# Computed mutations in a minibinder against DMP19

The target was the DNA mimic protein DMP19 C-terminal domain-containing protein from Burkholderiales.

Target sequence: MEDLDYLLEVIKPWISKYLSHGAESLSQVEAVGVGVWLLDAEVNNGGFDQYYFNTRGVLALKTVQALRAIGAGEAASLLEAANKDVPILPLPDDREERIVKLEEIAESSRFASLETEYYSGREDRIALLAEYLRKSIDR

Starting binder sequence: SRREEYKDVFKRLKELASPDDRKLIEKYEDFVFDLFDENGDDDVEEFADALIGQLVQVLKRRSKR

Computed backbone of the complex, before any changes:
Amino acid sequence: MEDLDYLLEVIKPWISKYLSHGAESLSQVEAVGVGVWLLDAEVNNGGFDQYYFNTRGVLALKTVQALRAIGAGEAASLLEAANKDVPILPLPDDREERIVKLEEIAESSRFASLETEYYSGREDRIALLAEYLRKSIDR
Amino acid sequence: SRREEYKDVFKRLKELASPDDRKLIEKYEDFVFDLFDENGDDDVEEFADALIGQLVQVLKRRSKR
Repeated sequence: MEDLDYLLEVIKPWISKYLSHGAESLSQVEAVGVGVWLLDAEVNNGGFDQYYFNTRGVLALKTVQALRAIGAGEAASLLEAANKDVPILPLPDDREERIVKLEEIAESSRFASLETEYYSGREDRIALLAEYLRKSIDR
Repeated sequence: SRREEYKDVFKRLKELASPDDRKLIEKYEDFVFDLFDENGDDDVEEFADALIGQLVQVLKRRSKR
């Protein structure tokens, strides 16, 4: 089974669990899968600003470790740097407060440069995540 | 509606796709609409936009090979 096909099947119920019951409902392996998948989807669509806005960064710290665990050390360093620019994690539940917090750092944040490195990175994060999950679940 | 807009996006992507890429697009489509059926619309819409962006990037990489 192709890596992306595998991920779409395995992670779908975990995303539903995350959306319905929150990040605290996820097991360690589920948090690795959901965390890395959410980061990749959000950053590829709208950068780190979109990632923090949509997810509030609830998994941001765990996802640094998740990226290292799957072998995506370059992406882990980028996310770790991005996390340090955000004044508080997780960001507020209130959407207007999140906008204000992210606007406060817009001029000082490294998001634009980190995004450039993320988009040009050579790590195959889809393959790395799929391999990790296969070893953790299916062996 | 936003659901109809997403249906149109996936329809257009499939019309342009190779047979293998069509299969992948259909899996993303199923993923998105299963989430709409199971969850609140607002949370799913933001995630759906991100998933479509990811899919487009994947398709671009496959066409270069």

All structures were predicted, and every verdict on binding was computed from their interfaces rather than measured.

## The polar edge

In round 1, D34E/E46K ranked level with the starting design, which remained the reference. On binder helix 2, Glu34 preserved the salt bridge that Asp34 had made with target Lys12. On helix 3, Lys46 still touched target Asn54 but forfeited the bridge to target Arg95, suggesting that this ion pair was dispensable here.

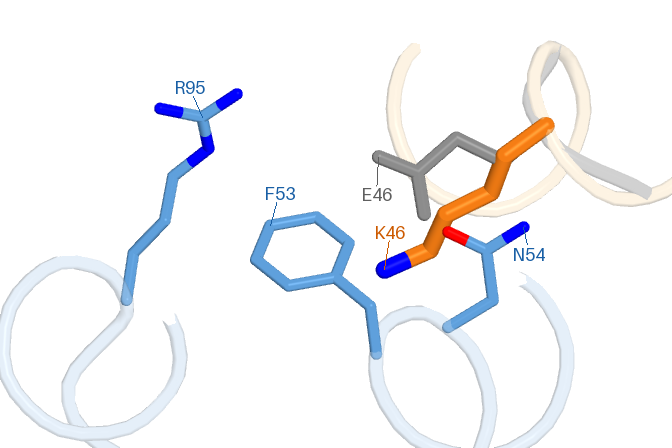
E46K is shown with target Phe53, Asn54 and Arg95, with the old side chain gray, the new one orange and target residues blue. Dashes in these pictures mark polar contacts in a single prediction; the description keeps to bonds found in a majority of the models.

Round 2, L35F/E46M, left predicted affinity essentially unchanged and was not retained. The binder's larger Phe35 added target Lys12 and Leu19 to leucine's contacts with Ile15 and Ser16, while Met46 could not pair with target Arg95. Binder Glu38 gained a bridge to target Lys12, but hydrogen bonds to target Ser16 and Ser20 disappeared, so gains and losses may have cancelled.

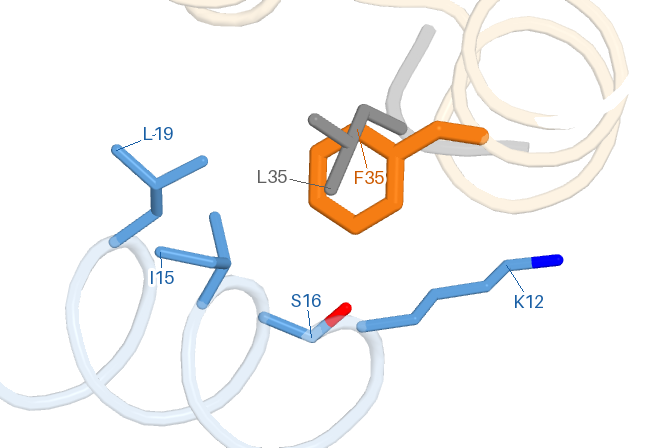
L35F is shown with target Lys12, Ile15, Ser16 and Leu19.

## The faces of helices 2 and 3

With L13A/K27I/N39H/L51Y in round 3, predicted affinity rose sharply, and this design became the reference. Binder Ile27 exchanged lysine's salt bridges to target Asp5 and Glu9 for packing against Asp5 and Leu8. Binder His39 kept asparagine's contacts with target Leu19 and Ser20 and added a hydrogen bond to Ser16, as suits a ring that can both pack and bond. Binder Tyr51 met target Leu38 and Ala41, whereas leucine had met Trp37. Position 13, on helix 1, had no lasting contact either way. No single mutation could be credited.

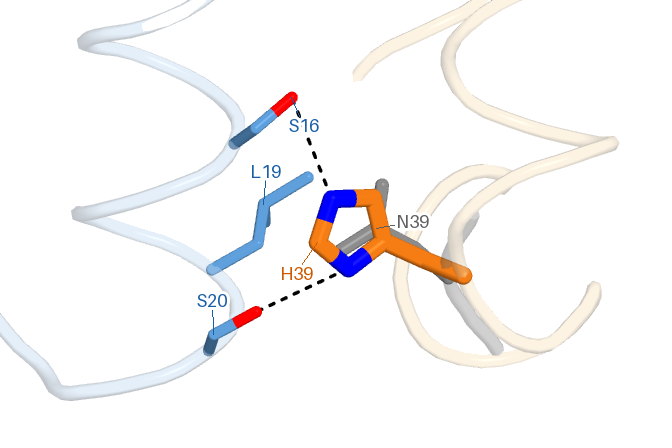
N39H is shown with target Ser16, Leu19 and Ser20.

K23E/E46Y scored far below the reference in round 4. Binder Lys23 had made no persistent contact, and Glu46 had bonded to target Asn54 through its backbone. The variant could not be placed reliably, and the old contacts did not explain why.

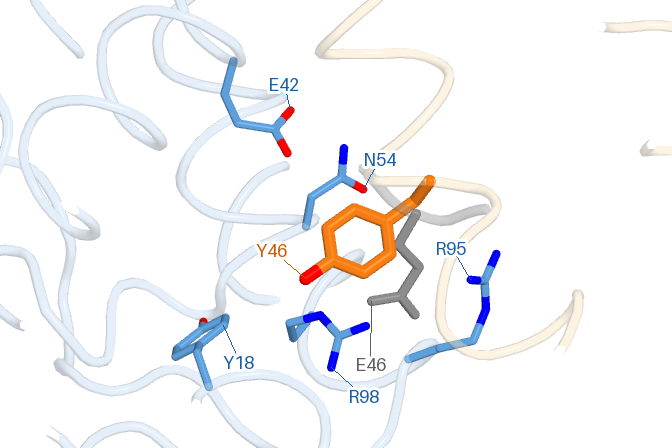
E46Y is shown with target Tyr18, Glu42, Asn54, Arg95 and Arg98.

Round 5 introduced F31I/A50L, which ranked higher and was carried forward. Binder Ile31 maintained phenylalanine's contacts with target Leu8 and Lys12. Binder Leu50 retained alanine's partners, target Ala41 and Glu42, and also reached Trp37, while binder Phe47 gained contact with target Ile15 and Tyr18. Fuller hydrophobic packing was a plausible cause, although the mutations were not tested separately.

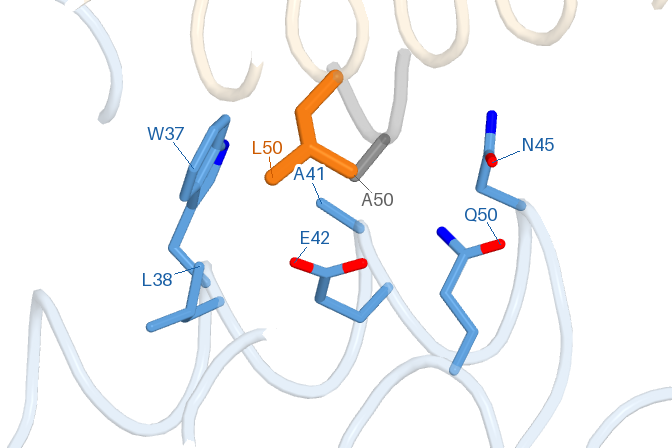
A50L is shown with target Trp37, Leu38, Ala41, Glu42, Asn45 and Gln50.

By the model, D34E/L35Y/E46M/F47M in round 6 was much less likely to bind, and its position on the target was uncertain. D34E and E46M had appeared in earlier neutral variants, which cast some suspicion on the other mutations. Binder Leu35 had rested against target Ser16, and Phe47 against target Ile15, Tyr18, Leu19, Trp37 and Leu38. Tyrosine and methionine may have fitted these adjoining sites poorly.

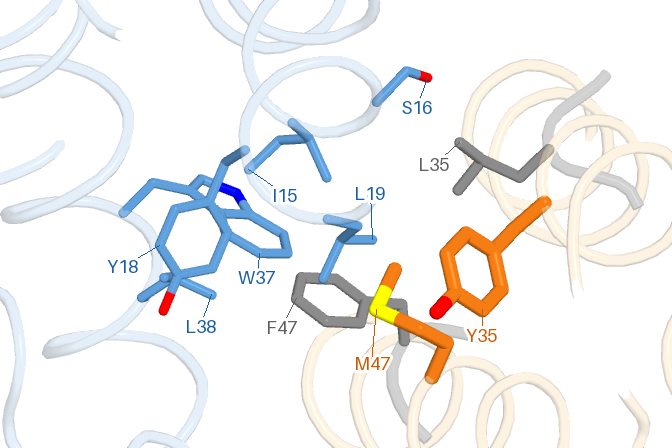
F47M and L35Y are shown with target Ile15, Ser16, Tyr18, Leu19, Trp37 and Leu38.

Y28F/D30E/L50M/Y51S, in round 7, was computed to be strongly unfavorable, with no dependable binding geometry. In the reference, binder Tyr28 touched target Leu8, Leu50 lay against target Trp37, and Tyr51 contacted both; binder Asp30 was peripheral. Replacing Tyr51 with a small serine may have left that hydrophobic surface uncovered.

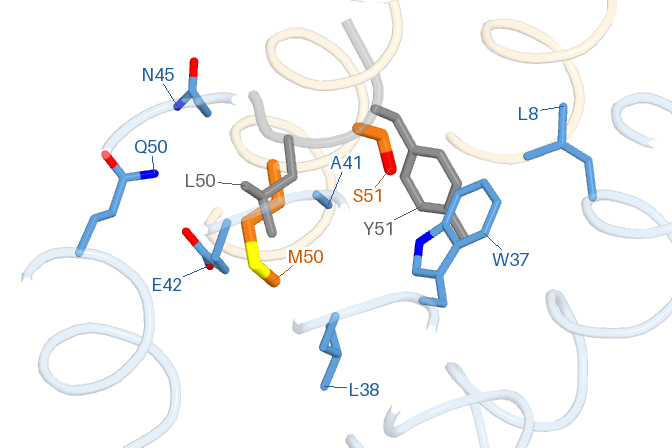
L50M and Y51S are shown with target Leu8, Trp37, Leu38, Ala41, Glu42, Asn45 and Gln50.

In round 8, V9F/D30E scored about the same as the reference and was set aside. Binder position 9 stayed clear of the interface. Binder Asp30 had only grazed target Lys12, whereas the longer Glu30 formed a salt bridge with it, and binder Leu35 lost touch with target Ser16. The extra ion pair brought no evident net benefit, perhaps because binder Asp34 already engaged that lysine.

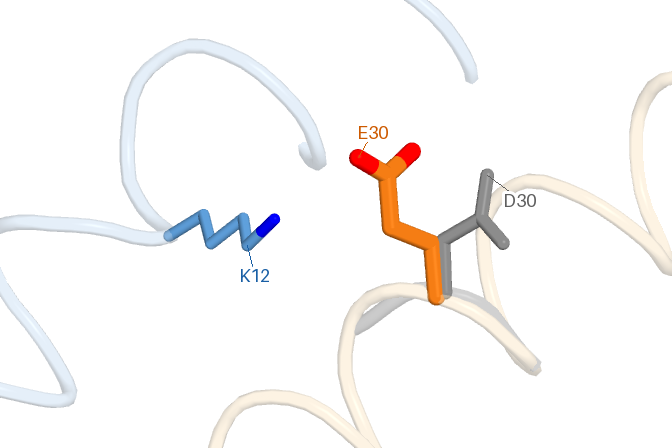
D30E is shown with target Lys12.

## Around target Leu4, Leu8 and Trp37

Predicted affinity fell steeply in round 9 with I27L/E38V/Q54R/Q57M, and no trustworthy complex emerged. Binder Ile27 had contacted target Asp5 and Leu8, while binder Glu38, Gln54 and Gln57 had hydrogen-bonded to target Ser16, Trp37 and the Asn44 backbone, respectively. Valine and methionine could not readily replace those bonds, and arginine added length and charge, so disrupted polar contacts were a possible cause.

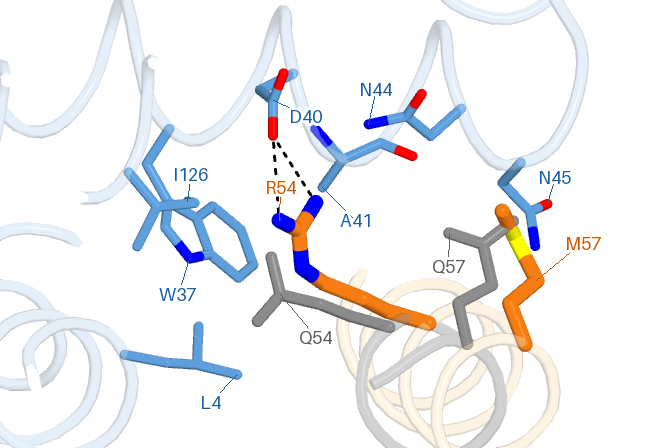
Q54R and Q57M are shown with target Leu4, Trp37, Asp40, Ala41, Asn44, Asn45 and Ile126.

Round 10, L24W/V58L, ranked far lower, without a well-defined binding mode. Binder Leu24 and Val58 had converged on target Leu4 from helices 2 and 3. Enlarging both may have overcrowded this end of the interface.

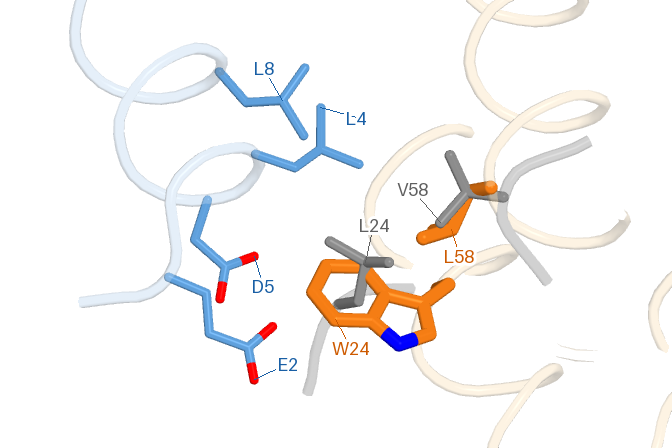
L24W and V58L are shown with target Glu2, Leu4, Asp5 and Leu8.

The Y28V/G53L variant of round 11 scored well below the reference, and its placement was unresolved. Valine may have been too short to replace binder Tyr28 against target Leu8. Alternatively, leucine may have clashed where binder Gly53 had just skimmed target Asn45.

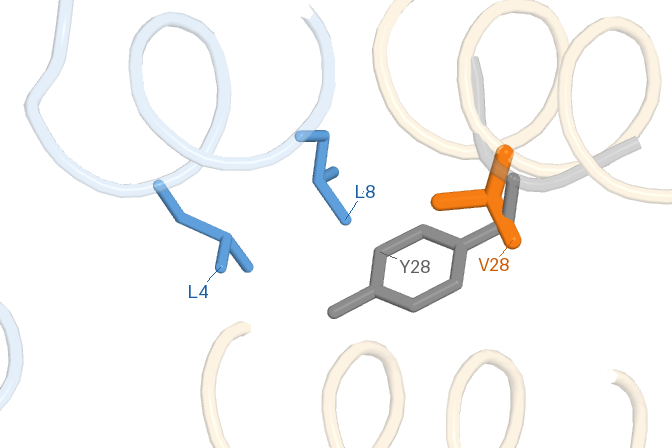
Y28V is shown with target Leu4 and Leu8.

For L24Y/L50V in round 12, the model judged binding much less likely and found no reliable arrangement. Tyrosine added bulk where binder Leu24 had met target Leu4. Valine, shorter and less suited to a helix, may not have spanned target Trp37, Ala41 and Glu42 as binder Leu50 had.

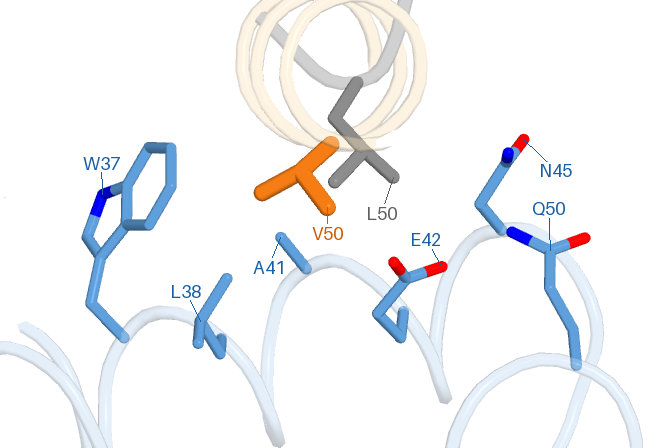
L50V is shown with target Trp37, Leu38, Ala41, Glu42, Asn45 and Gln50.

## Around target Ser16 and Leu19

Round 13 tested L35D/E46P, which was computed to be highly unfavorable and could not be positioned with confidence. Aspartate put a charge where binder Leu35 had leaned against target Ser16. Proline removed binder Glu46, which had hydrogen-bonded to target Asn54 while lying near the like-charged Glu42, and it may also have distorted helix 3.

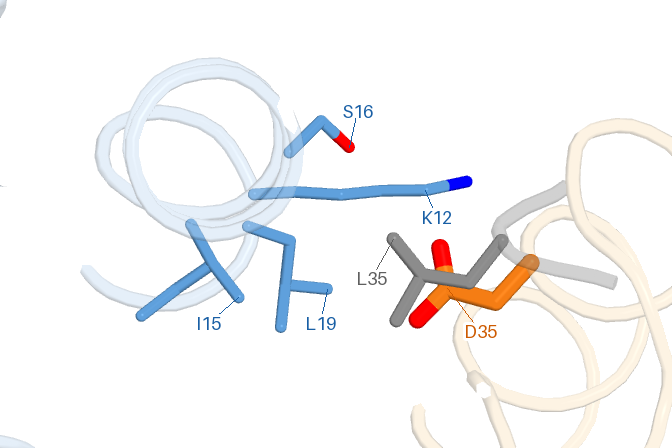
L35D is shown with target Lys12, Ile15, Ser16 and Leu19.

Y28W/D34Y/H39N/Y51F ranked far lower in round 14. Binder Trp28 reached target Leu4 as well as Leu8, but binder Leu24 lost Leu4. Binder Tyr34 touched target Lys12 and Pro13 without aspartate's salt bridge. Binder Asn39 still bonded to target Ser16 and Ser20 but packed less broadly than histidine, and binder Phe51 kept target Trp37 while trading Leu8 for Ile15. The hydrogen bonds of binder Glu38 and Gln57 also vanished. The new aromatic contacts apparently failed to compensate.

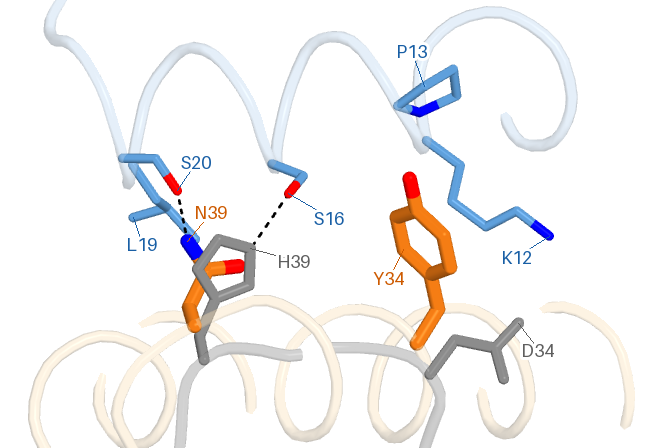
H39N and D34Y are shown with target Lys12, Pro13, Ser16, Leu19 and Ser20.

In round 15, D43Q/F47L raised predicted affinity and became the reference. Binder Gln43, like aspartate, only brushed target Leu19. Binder Leu47 kept target Leu19 and Trp37 but gave up phenylalanine's contacts with Ile15, Tyr18 and Leu38, while binder Glu46 regained its bridge to target Arg95. A smaller side chain or the removal of a charge may have helped the binder settle, but the contacts did not establish a cause.

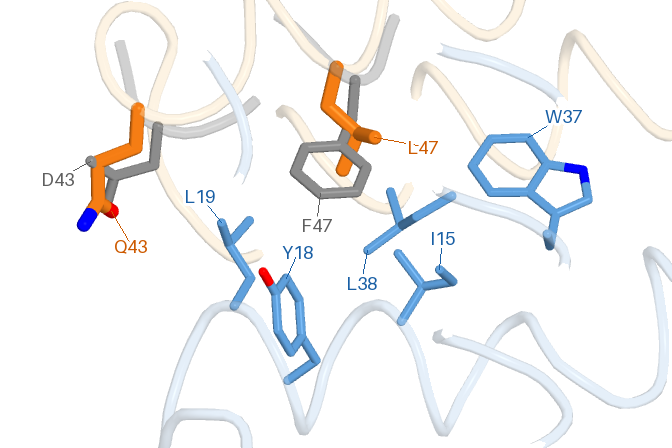
F47L and D43Q are shown with target Ile15, Tyr18, Leu19, Trp37 and Leu38.

I27R/H39Y lowered predicted affinity greatly in round 16. Binder Arg27 formed salt bridges to target Asp5 and Glu9, as the original lysine had, but lost isoleucine's contact with Leu8. Binder Tyr39 stayed near histidine's partners, bonding to target Ser20 and the Ser16 backbone, and binder Gln54 lost its bond to target Trp37. Together with round 3, this suggested that position 27 was better used for hydrophobic packing, although position 39 changed both times.

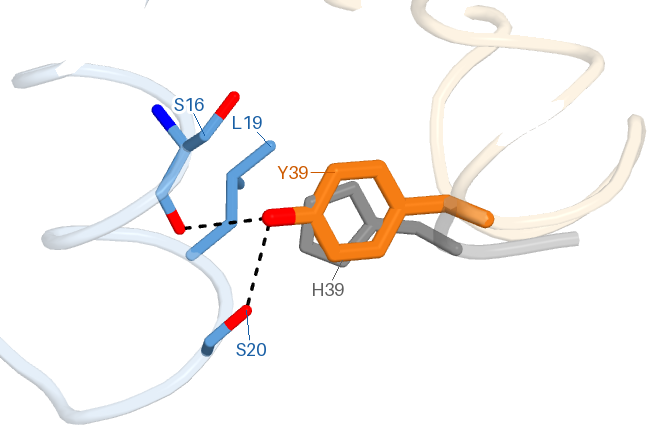
H39Y is shown with target Ser16, Leu19 and Ser20.

## The middle of helix 3

The round 17 variant, Y51F/G53D, scored far below the reference. Binder Phe51 kept target Trp37 but lost Leu8, as in round 14. Binder Asp53 turned glycine's marginal contact with target Asn45 into a hydrogen bond, and binder Leu35 gained target Ile15 and Ser16, yet binder Gln57 lost its bond to the target Asn44 backbone. The tyrosine hydroxyl or the small size of glycine may have been needed to seat the helix.

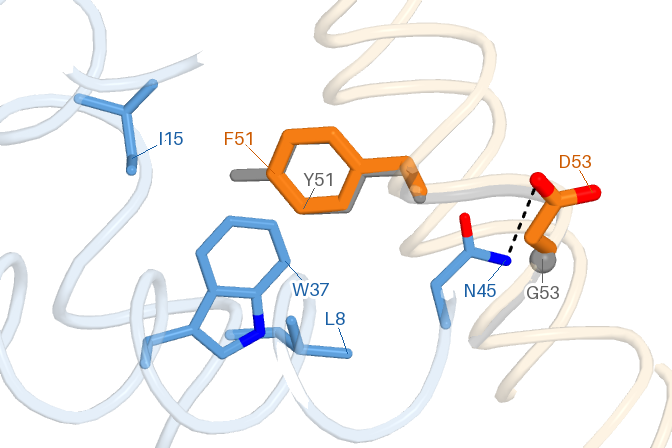
Y51F and G53D are shown with target Leu8, Ile15, Trp37 and Asn45.

L24M/Y28R/L50A/R62Y, in round 18, was much less likely to bind by the model, with no credible placement. The mutations altered binder Leu24 beside target Leu4, put a charge where binder Tyr28 had met target Leu8, and shortened binder Leu50, which had covered target Trp37, Ala41, Glu42 and Asn45. Binder Arg62 had made no stable contact. Weakened hydrophobic packing was a reasonable explanation.

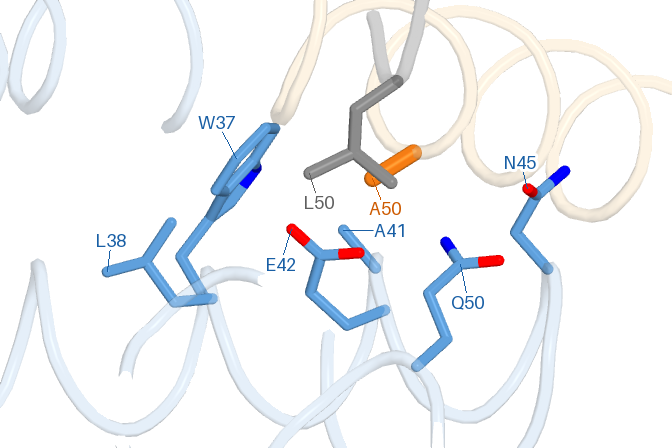
L50A is shown with target Trp37, Leu38, Ala41, Glu42, Asn45 and Gln50.

## What the predictions favored

The best design came from round 15 and carried L13A/K27I/F31I/N39H/D43Q/F47L/A50L/L51Y. It ranked far above the start, with a confidently predicted interface.

Final binder sequence: SRREEYKDVFKRAKELASPDDRKLIEIYEDIVFDLFDEHGDDQVEELADLYIGQLVQVLKRRSKR

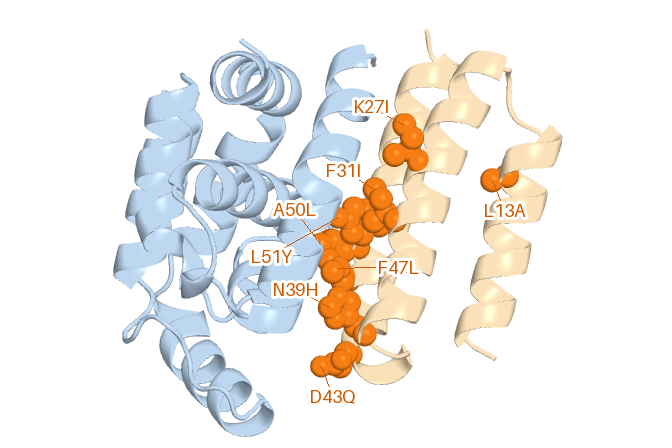
The final complex is shown with the target pale blue, the binder pale orange and side chains differing from the start as orange spheres.

Because mutations were always combined, individual preferences remained inferences. The predictions favored a hydrophobic face of moderate bulk across helices 2 and 3. Binder Leu24 and Val58 covered target Leu4; binder Ile27, Tyr28 and Ile31 surrounded target Leu8; and binder Leu47 and Leu50 met target Trp37. Binder Tyr51 linked target Leu8 and Trp37.

Around this face, the model favored polar side chains: binder Asp34 paired with target Lys12, binder Glu38 and His39 bonded to target Ser16, and binder Gln54 and Gln57 bonded to target Trp37 and the Asn44 backbone. Additional salt bridges offered no clear predicted advantage. The changes to avoid, judging by the low-ranking variants, were large aromatics at binder position 24, charges at 27, 28 or 35, shorter side chains at 50, and replacement of binder Tyr51 or Gly53.